Engineer: The target is holo-[acyl-carrier-protein] synthase from Betaproteobacteria: MIYGVGTDIIQIARVQGVMERTNGRFAEKVLGPDELAKYHARKARSEKRGLAFLSTRFAAKEAFSKAIGLGMRWPMTWRAMELMNLPSGEPTPICHGELAAWLAERGLSVRVSVSDEHDFAVAFAIAERAGGAASQPTAL

The starting nanobody, numbered sequentially along its chain, is: EVQLVESGGGQVETGGSLRLSCQASGSVDSIQQMAWFRQRPGKEREFVATIYIVFNHPTYGSSVKGRFTISRDNAKSTVYLQMNSLKPEDTAVYYCYALSRYSQSWGQGTQVTVSS

Structure prediction before any mutation:
Amino acid sequence: MIYGVGTDIIQIARVQGVMERTNGRFAEKVLGPDELAKYHARKARSEKRGLAFLSTRFAAKEAFSKAIGLGMRWPMTWRAMELMNLPSGEPTPICHGELAAWLAERGLSVRVSVSDEHDFAVAFAIAERAGGAASQPTAL
Amino acid sequence: EVQLVESGGGQVETGGSLRLSCQASGSVDSIQQMAWFRQRPGKEREFVATIYIVFNHPTYGSSVKGRFTISRDNAKSTVYLQMNSLKPEDTAVYYCYALSRYSQSWGQGTQVTVSS
């Protein structure tokens, strides 16, 4: 069952502007530790690859936050979700702390797709209530 | 479909330790995340710890961080909860949980009782 959907699109130049104004600290505020490691690896190949990566993750966290119905309200924070890739290359959200609890209690799984092209990064997220017993187990 | 079987619950004194196990069977390759939850008497079920299978990333609830450790078997079908420095407020039914791409599963729970 679809619980919610979210989308976000961002101009990469806007992300670049925020990075310049914050002396690069914006990436540390948005990206979790594993994402930040990936960001630096991409940036080492080129500034453009690093910026595209950061822009897709920014859009992904916005889209994700909308799909789960919270926006950027606790327990949803920028670093509470990291968008990582499976060995297949599929992007997969990894959630931490109280966000992980919040989702599990509601039986929610979220799929995210990202893309970037030239001037834009886009993300799309679908939150689904997983099949089976979405409510708590029977205590008796 | 994933089935979960917990073990390792029991009675222990304050300050003691217990190790819970959860063995998954069925469609185990589909599991993205396994977790422990608990329900204390008169309280809502609360998050204890989770581990993301592919990334081997553990995360803990604030009430257990530093005292509990979630880990998994190299075979990827079993997760553990090592509970150290137990307190009376840790008394609860502990539930194993698995989230896959298509479904979620809960174990039947195992009782942990910490006496004063």
């Amino acid at each position: 069952m679809i619980y919610g959907v979210g989308t976000d699109i961002i101009q990469i130049a806007r992300v670049q502007g925020v990075m310049e104004r914050t002396n690069g600290r914006f990436a540390e505020k948005v990206l979790g530790p594993d994402e930040l490691a990936k960001y630096h690896a991409r940036k080492a190949r080129s500034e453009k690859r690093g910026l595209a990566f950061l822009s897709t993750r920014f859009a992904a966290k916005e889209a994700f936050s909308k799909a789960i119905g919270l926006g950027m309200r606790w327990p949803m924070t920028w670093r509470a979700m990291e968008l990582m890739n499976l060995p297949s290359g599929e992007p997969t959200p990894i959630c931490h702390g109280e966000l992980a609890a919040w989702l599990a209690e509601r039986g929610l799984s979220v799929r995210v797709s990202v893309s970037d092209e030239h001037d834009f990064a886009v993300a799309f997220a679908i939150a689904e209530r997983a099949g089976g017993a979405a409510s708590q187990p029977t205590a008796l | 479909e994933v089935q979960l079987v917990e073990s390792g619950g029991g009675q222990v004194e304050t300050g003691g330790s217990l190790r819970l196990s959860c063995q998954a069977s069925g469609s185990v390759d589909s599991i993205q995340q396994m977790a422990w939850f608990r329900q204390r008497p008169g309280k809502e079920r609360e998050f204890v710890a989770t581990i993301y299978i592919v990334f081997n990333h553990p995360t803990y609830g604030s009430s257990v961080k530093g005292r509990f450790t979630i880990s998994r078997d190299n075979a990827k079908s079993t997760v553990y909860l090592q509970m150290n420095s137990l307190k009376p407020e840790d008394t609860a039914v502990y539930y194993c949980y698995a989230l896959s791409r298509y479904s979620q599963s809960w174990g039947q729970g195992t009782q942990v009782t910490v006496s004063s």

Analyst: All structures and binding changes here are computed predictions, not measurements.

Engineer: What does changing the binder's serine 100 to glycine do in CDR3?

Analyst: It is predicted to be tolerated, with no real change, so the starting design remains the baseline. Ser100 has no consistent target contact, and glycine only grazes the target's Ser109.

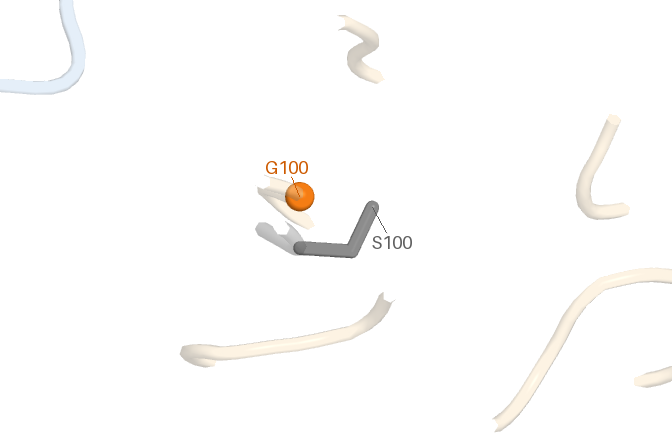
Serine 100 to glycine, with the old side chain gray and the new residue orange; target residues, blue in close-ups, are too distant to appear here. Each close-up shows one of several predicted models, with close polar atoms joined by dashes; the text goes by what most predictions agree on, which may be fewer bonds.

Engineer: What about tyrosine 52 to phenylalanine in CDR2?

Analyst: That is predicted to be severely damaging, and Tyr52 stays. It rests against the target's Ile94 and Cys95 and hydrogen-bonds to the Cys95 backbone. The mutant cannot be placed reliably. Since phenylalanine lacks only the hydroxyl, that bond probably anchors this baseline.

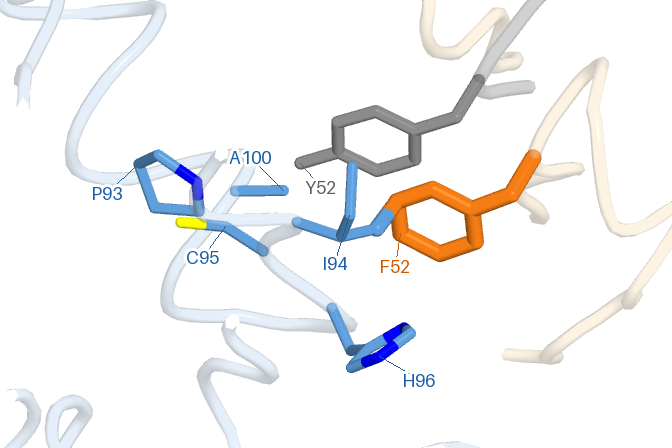
Tyrosine 52 to phenylalanine, beside target Ile94, Cys95 and His96.

Engineer: And leucine 99 to methionine with tyrosine 102 to threonine?

Analyst: This CDR3 pair is predicted to be tolerated, without benefit, and is not kept. Leu99 sits against the target's Ser109, whereas methionine only brushes Leu108 and Ser109. Tyr102 skims target Arg111 and Gly131, and threonine skims just Gly131.

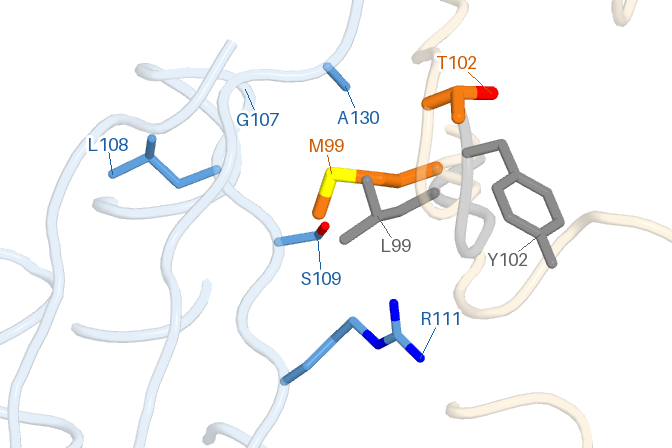
Leucine 99 to methionine and tyrosine 102 to threonine, near target Leu108, Ser109 and Arg111.

Engineer: How about histidine 57 to threonine, serine 103 to methionine and glutamine 104 to asparagine?

Analyst: Together they are predicted to be highly damaging and are dropped. In the baseline, His57 hydrogen-bonds to target Asp34, Ser103 grazes Ala130 and Gly131, and Gln104 lies against Ala130 with a backbone bond to Gly131. The mutant has no dependable pose, and no single mutation can be blamed.

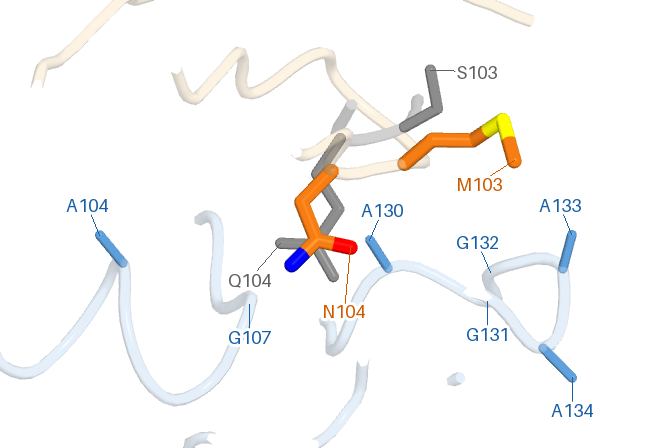
Glutamine 104 to asparagine and serine 103 to methionine, near target Ala130 and Gly131.

Engineer: What comes of tyrosine 97 to glutamine with serine 103 to arginine?

Analyst: The mutant is predicted to be tolerated, level with the baseline, which stands. Both CDR3 positions remain marginal: residue 97 still brushes target Ala104 but leaves Gly107, and Arg103 extends a faint contact along Ala130 to Ala133. The binder's Phe55 also reaches target Thr92, without evident benefit.

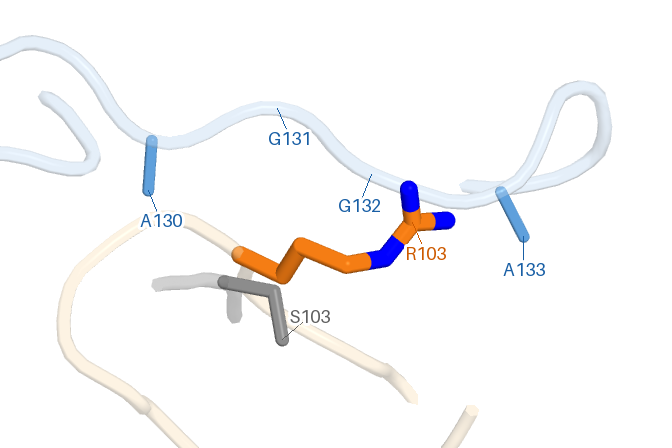
Serine 103 to arginine, alongside target Ala130 to Ala133.

Engineer: And tyrosine 102 to glycine?

Analyst: It is predicted to be advantageous and becomes the baseline. Tyrosine's glancing contacts with target Arg111 and Gly131 give way to a hydrogen bond between the Gly102 and Gly131 backbones. Glycine's flexibility may allow a fit that threonine did not. The binder's Phe55 also gains contact with target Thr92, and His57 a hydrogen bond to His96.

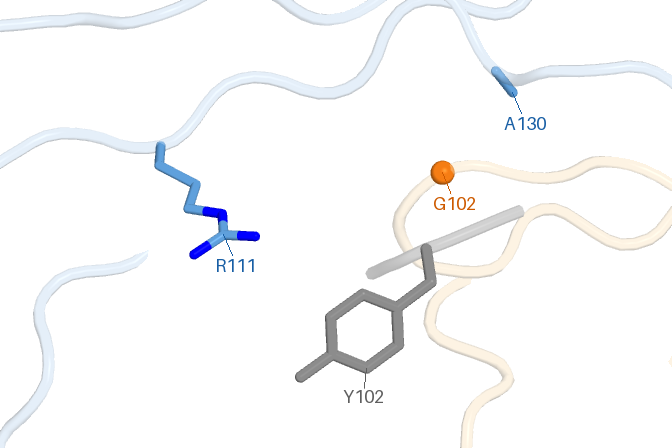
Tyrosine 102 to glycine, near target Arg111 and Ala130.

Engineer: What about threonine 59 to isoleucine with glycine 102 to serine?

Analyst: This pair is predicted to be severely damaging and is discarded. Thr59, in CDR2, lies against target His96, and Gly102 bonds to Gly131, but the mutant finds no convincing placement. Losing threonine's hydroxyl or glycine's flexibility could be responsible.

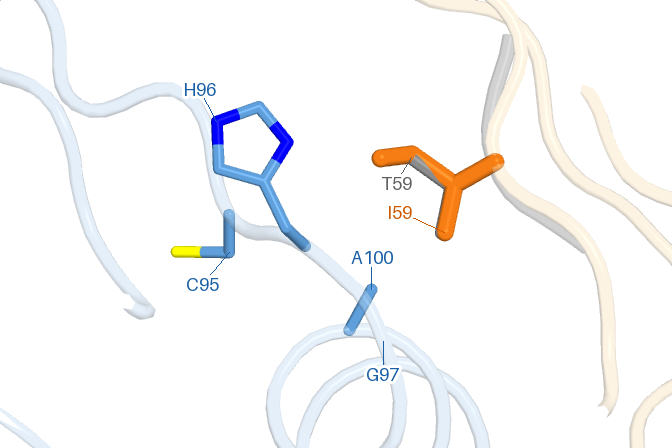
Threonine 59 to isoleucine, overlaid on the earlier pose, near target His96, Gly97 and Ala100.

Engineer: How do tyrosine 52 to arginine and phenylalanine 55 to valine fare?

Analyst: They are predicted to be very damaging, so the baseline holds. Tyr52 contacts target Ile94 and the Cys95 backbone, while Phe55 covers Met84, Asn85, Leu86, Thr92 and Ile94. No reliable pose emerges, plausibly because this largely hydrophobic strand surface loses both aromatic partners.

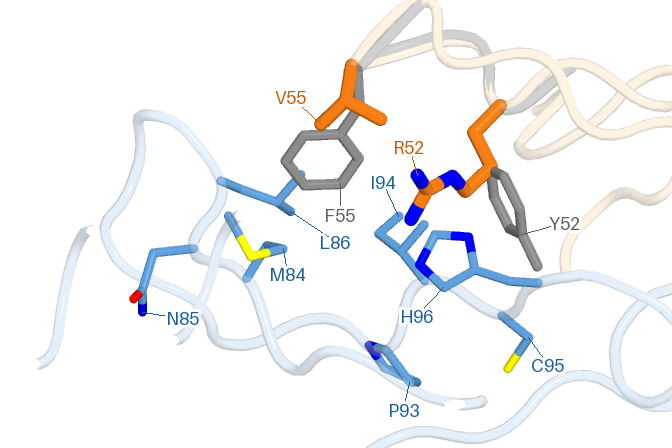
Tyrosine 52 to arginine and phenylalanine 55 to valine, overlaid on the earlier pose, near target Met84, Leu86 and Ile94.

Engineer: And phenylalanine 55 to leucine, serine 103 to glutamine and serine 105 to tyrosine?

Analyst: The combination is predicted to be damaging and is not adopted. Leu55 keeps target Met84 and Ile94 but trades Asn85, Leu86 and Thr92 for Asp34. Neither Gln103 nor Tyr105 holds a contact. The binder shifts, bringing its Gln32 against target Leu86 and Thr92, while His57 loses its packing against Ile94 and Thr59 against His96. That rearrangement may explain the cost.

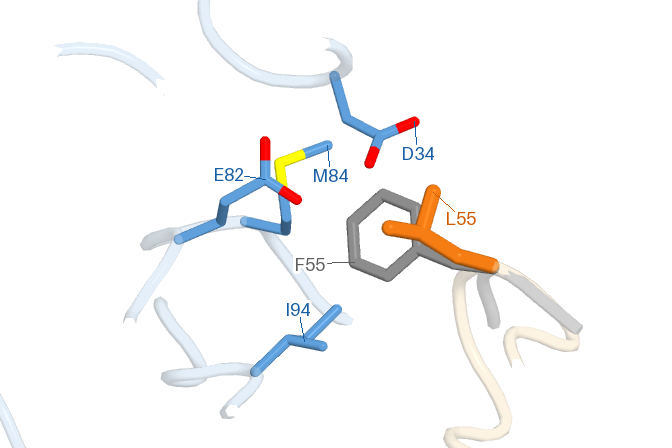
Phenylalanine 55 to leucine, with the old binder overlaid on the new pose, near target Asp34, Met84 and Ile94.

Engineer: What if phenylalanine 55 to leucine comes with threonine 59 to lysine?

Analyst: That mutant is predicted to be tolerated, with no net gain, leaving the baseline in place. In a shifted pose, Leu55 covers only target Leu86 and Ile94, and the binder's His57 loses its bond to His96. Lys59 keeps contact with His96, adds Ile94 and forms salt bridges with target Asp34 and Glu82, perhaps offsetting those losses.

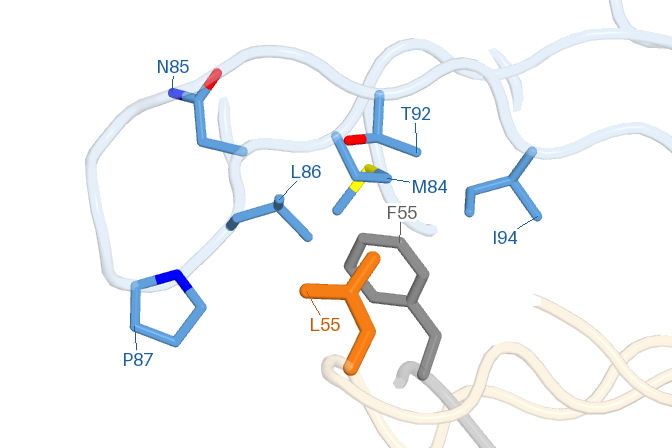
Phenylalanine 55 to leucine, among target Met84, Leu86, Thr92 and Ile94.

Engineer: What about histidine 57 to serine with tyrosine 97 to arginine?

Analyst: The pair is predicted to be advantageous, and both carry forward. His57 lies against target Ile94 and His96 and bonds to the latter, whereas serine merely brushes Ile94. Arg97 replaces light contacts with a hydrogen bond to the backbone of target Ala104. That bond may help, but the two effects cannot be separated.

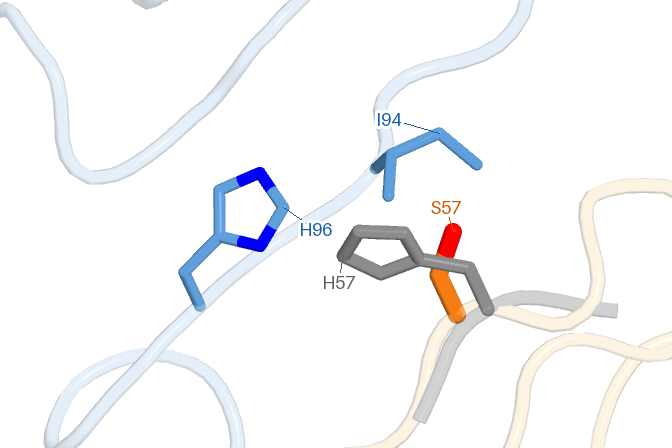
Histidine 57 to serine, beside target Ile94 and His96.

Engineer: And tyrosine 52 to arginine alone?

Analyst: It is predicted to be severely damaging, so tyrosine is retained. The mutant has no trustworthy pose. A flexible, charged chain apparently cannot replace a ring that rests on target Ile94 while bonding to the Cys95 backbone.

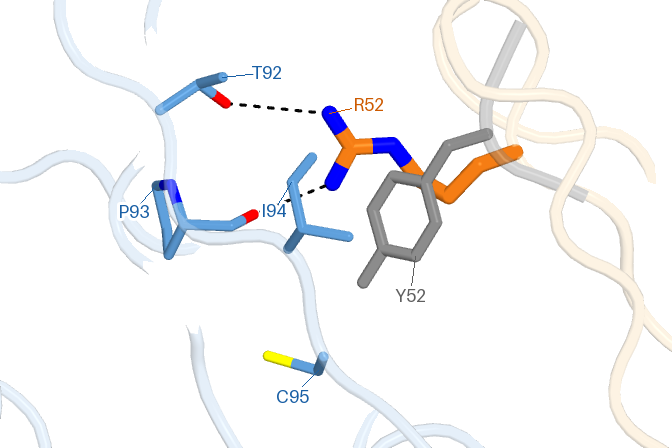
Tyrosine 52 to arginine, beside target Thr92 to Cys95.

Engineer: What does isoleucine 53 to leucine do?

Analyst: This CDR2 mutation is predicted to be advantageous and joins the baseline. Neither residue touches the target consistently, so the contacts do not explain the gain.

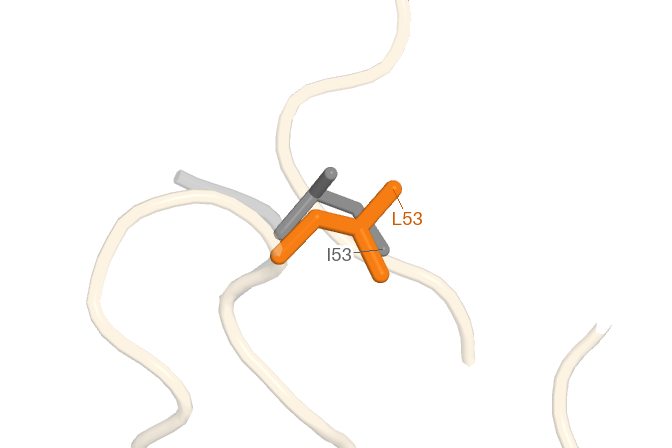
Isoleucine 53 to leucine, with no target residue near enough to show.

Engineer: How about valine 54 to alanine with serine 100 to glycine?

Analyst: Together they are predicted to be advantageous and are kept. Val54 presses on target Leu86, while alanine only skims Leu86 and Ile94. Gly100 newly grazes Ser109. Elsewhere, the binder's Gln32 bonds to the Val110 backbone and its Thr50 meets Ala100 and Ala104, although Tyr52 loses its Cys95 bond, Phe55 leaves Leu86 and Phe37 leaves Ala104. Smaller residues may let the loops settle differently. Gly100 alone made no difference, but that was on an earlier baseline.

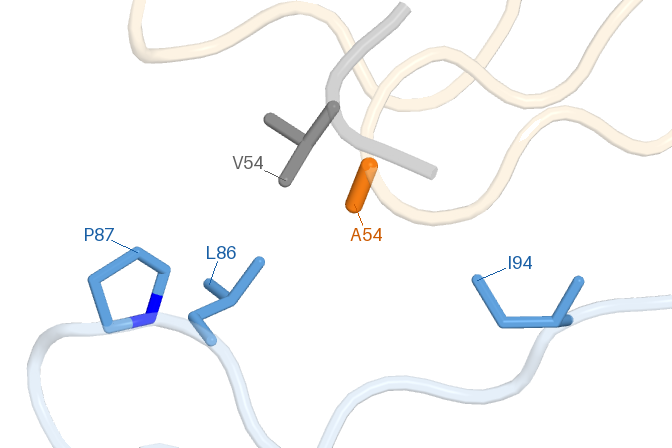
Valine 54 to alanine, near target Leu86, Pro87 and Ile94.

Engineer: And isoleucine 31 to valine in CDR1?

Analyst: It is predicted to be tolerated, essentially neutral, and Ile31 stays. Neither side chain engages the target steadily, and a lost contact between framework Tyr95 and target Leu140 seems to matter little.

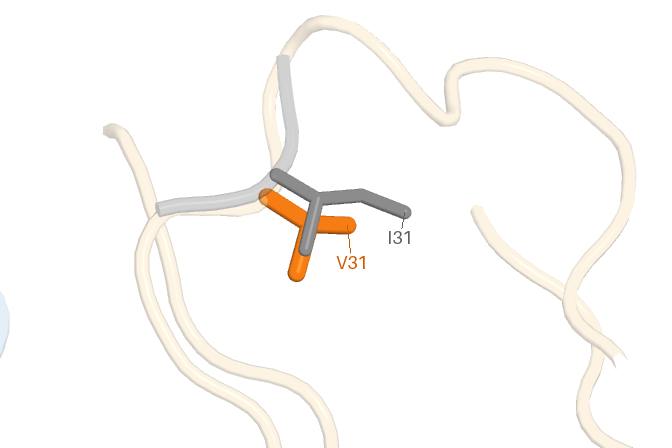
Isoleucine 31 to valine, with no target residue within drawing range.

Engineer: What about asparagine 56 to glycine, arginine 97 to tyrosine and serine 103 to valine?

Analyst: This mutant is predicted to be advantageous and becomes the baseline. Position 56 still has no stable contact, and 103 still brushes target Ala130. The restored Tyr97 gives up the Ala104 backbone bond, grazing Ala104 and Gly107. Framework Phe37 gains packing against target Ala104 and Glu105, while the binder's Thr50 leaves Ala104 and Ser57 loses a bond to Cys95. The Phe37 contacts may contribute, but no mutation can be singled out.

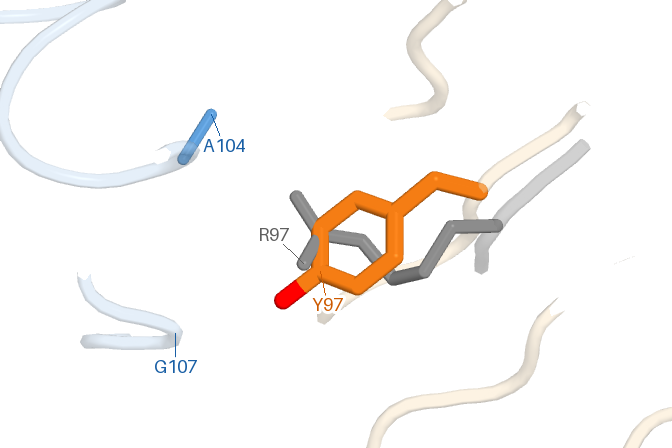
Arginine 97 to tyrosine, near target Ala104 and Gly107.

Engineer: And serine 57 to lysine with glycine 102 to aspartate?

Analyst: The pair is predicted to be strongly damaging and is set aside. Lys57 exchanges serine's hydrogen bond to target His96 for a salt bridge with Asp34 and packing against Ile94 and His96. Asp102 loses glycine's backbone bond, now to target Ser109, and sits near negatively charged Glu128. The binder's Arg101 also loses its Ser109 bond, though Gly100 gains one. Repulsion and a disturbed loop are plausible causes, but lysine cannot be cleared.

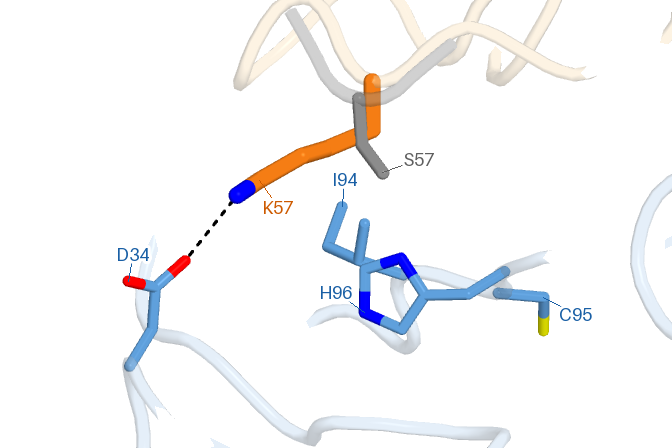
Serine 57 to lysine, near target Asp34, Ile94 and His96.

Engineer: Which design is best overall?

Analyst: The baseline carrying Leu53, Ala54, Gly56, Ser57, Gly100, Gly102 and Val103. It has a confidently modelled interface and is predicted to bind far better than the start: EVQLVESGGGQVETGGSLRLSCQASGSVDSIQQMAWFRQRPGKEREFVATIYLAFGSPTYGSSVKGRFTISRDNAKSTVYLQMNSLKPEDTAVYYCYALGRGVQSWGQGTQVTVSS

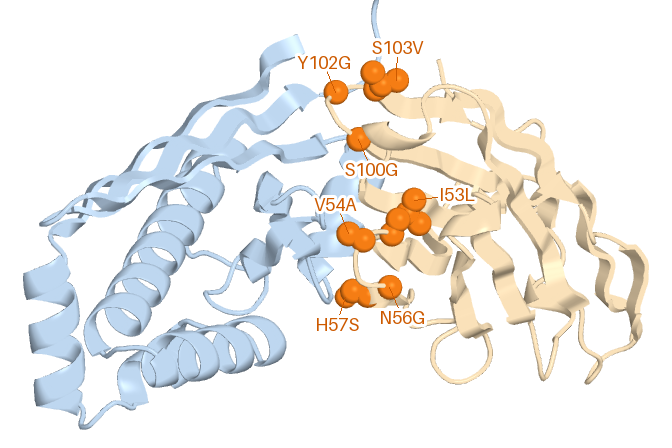
The final complex, with the target pale blue, the binder pale orange and side chains that differ from the start as orange spheres.

Engineer: What does this target want from a binder?

Analyst: The predictions favor aromatic CDR2 residues over the target's strands. Tyr52 rests on Ile94 and Cys95, and no tested replacement is tolerated, although its hydrogen bond is absent from the final model. Phe55 covers Met84 and Ile94, with leucine breaking even only alongside Lys59. Framework Phe37 and Phe47 lie on the target helix around Ala104, and the small polar Ser57 and Thr59 hydrogen-bond to target His96 and Gly97.

In CDR3, Leu99 lies along target Gly107 to Ser109, Arg101 pairs with Glu90, and Gly102 offers its backbone to Ser109. CDR1's Gln32 adds a bond to target Val110. The predictions favor glycine at 102, leucine at 53 and, in combination, small residues at 54 and 100. They argue against stripping the CDR2 aromatics and, less certainly, against putting an acid near target Glu128 or counting on a new salt bridge to rescue lost contacts.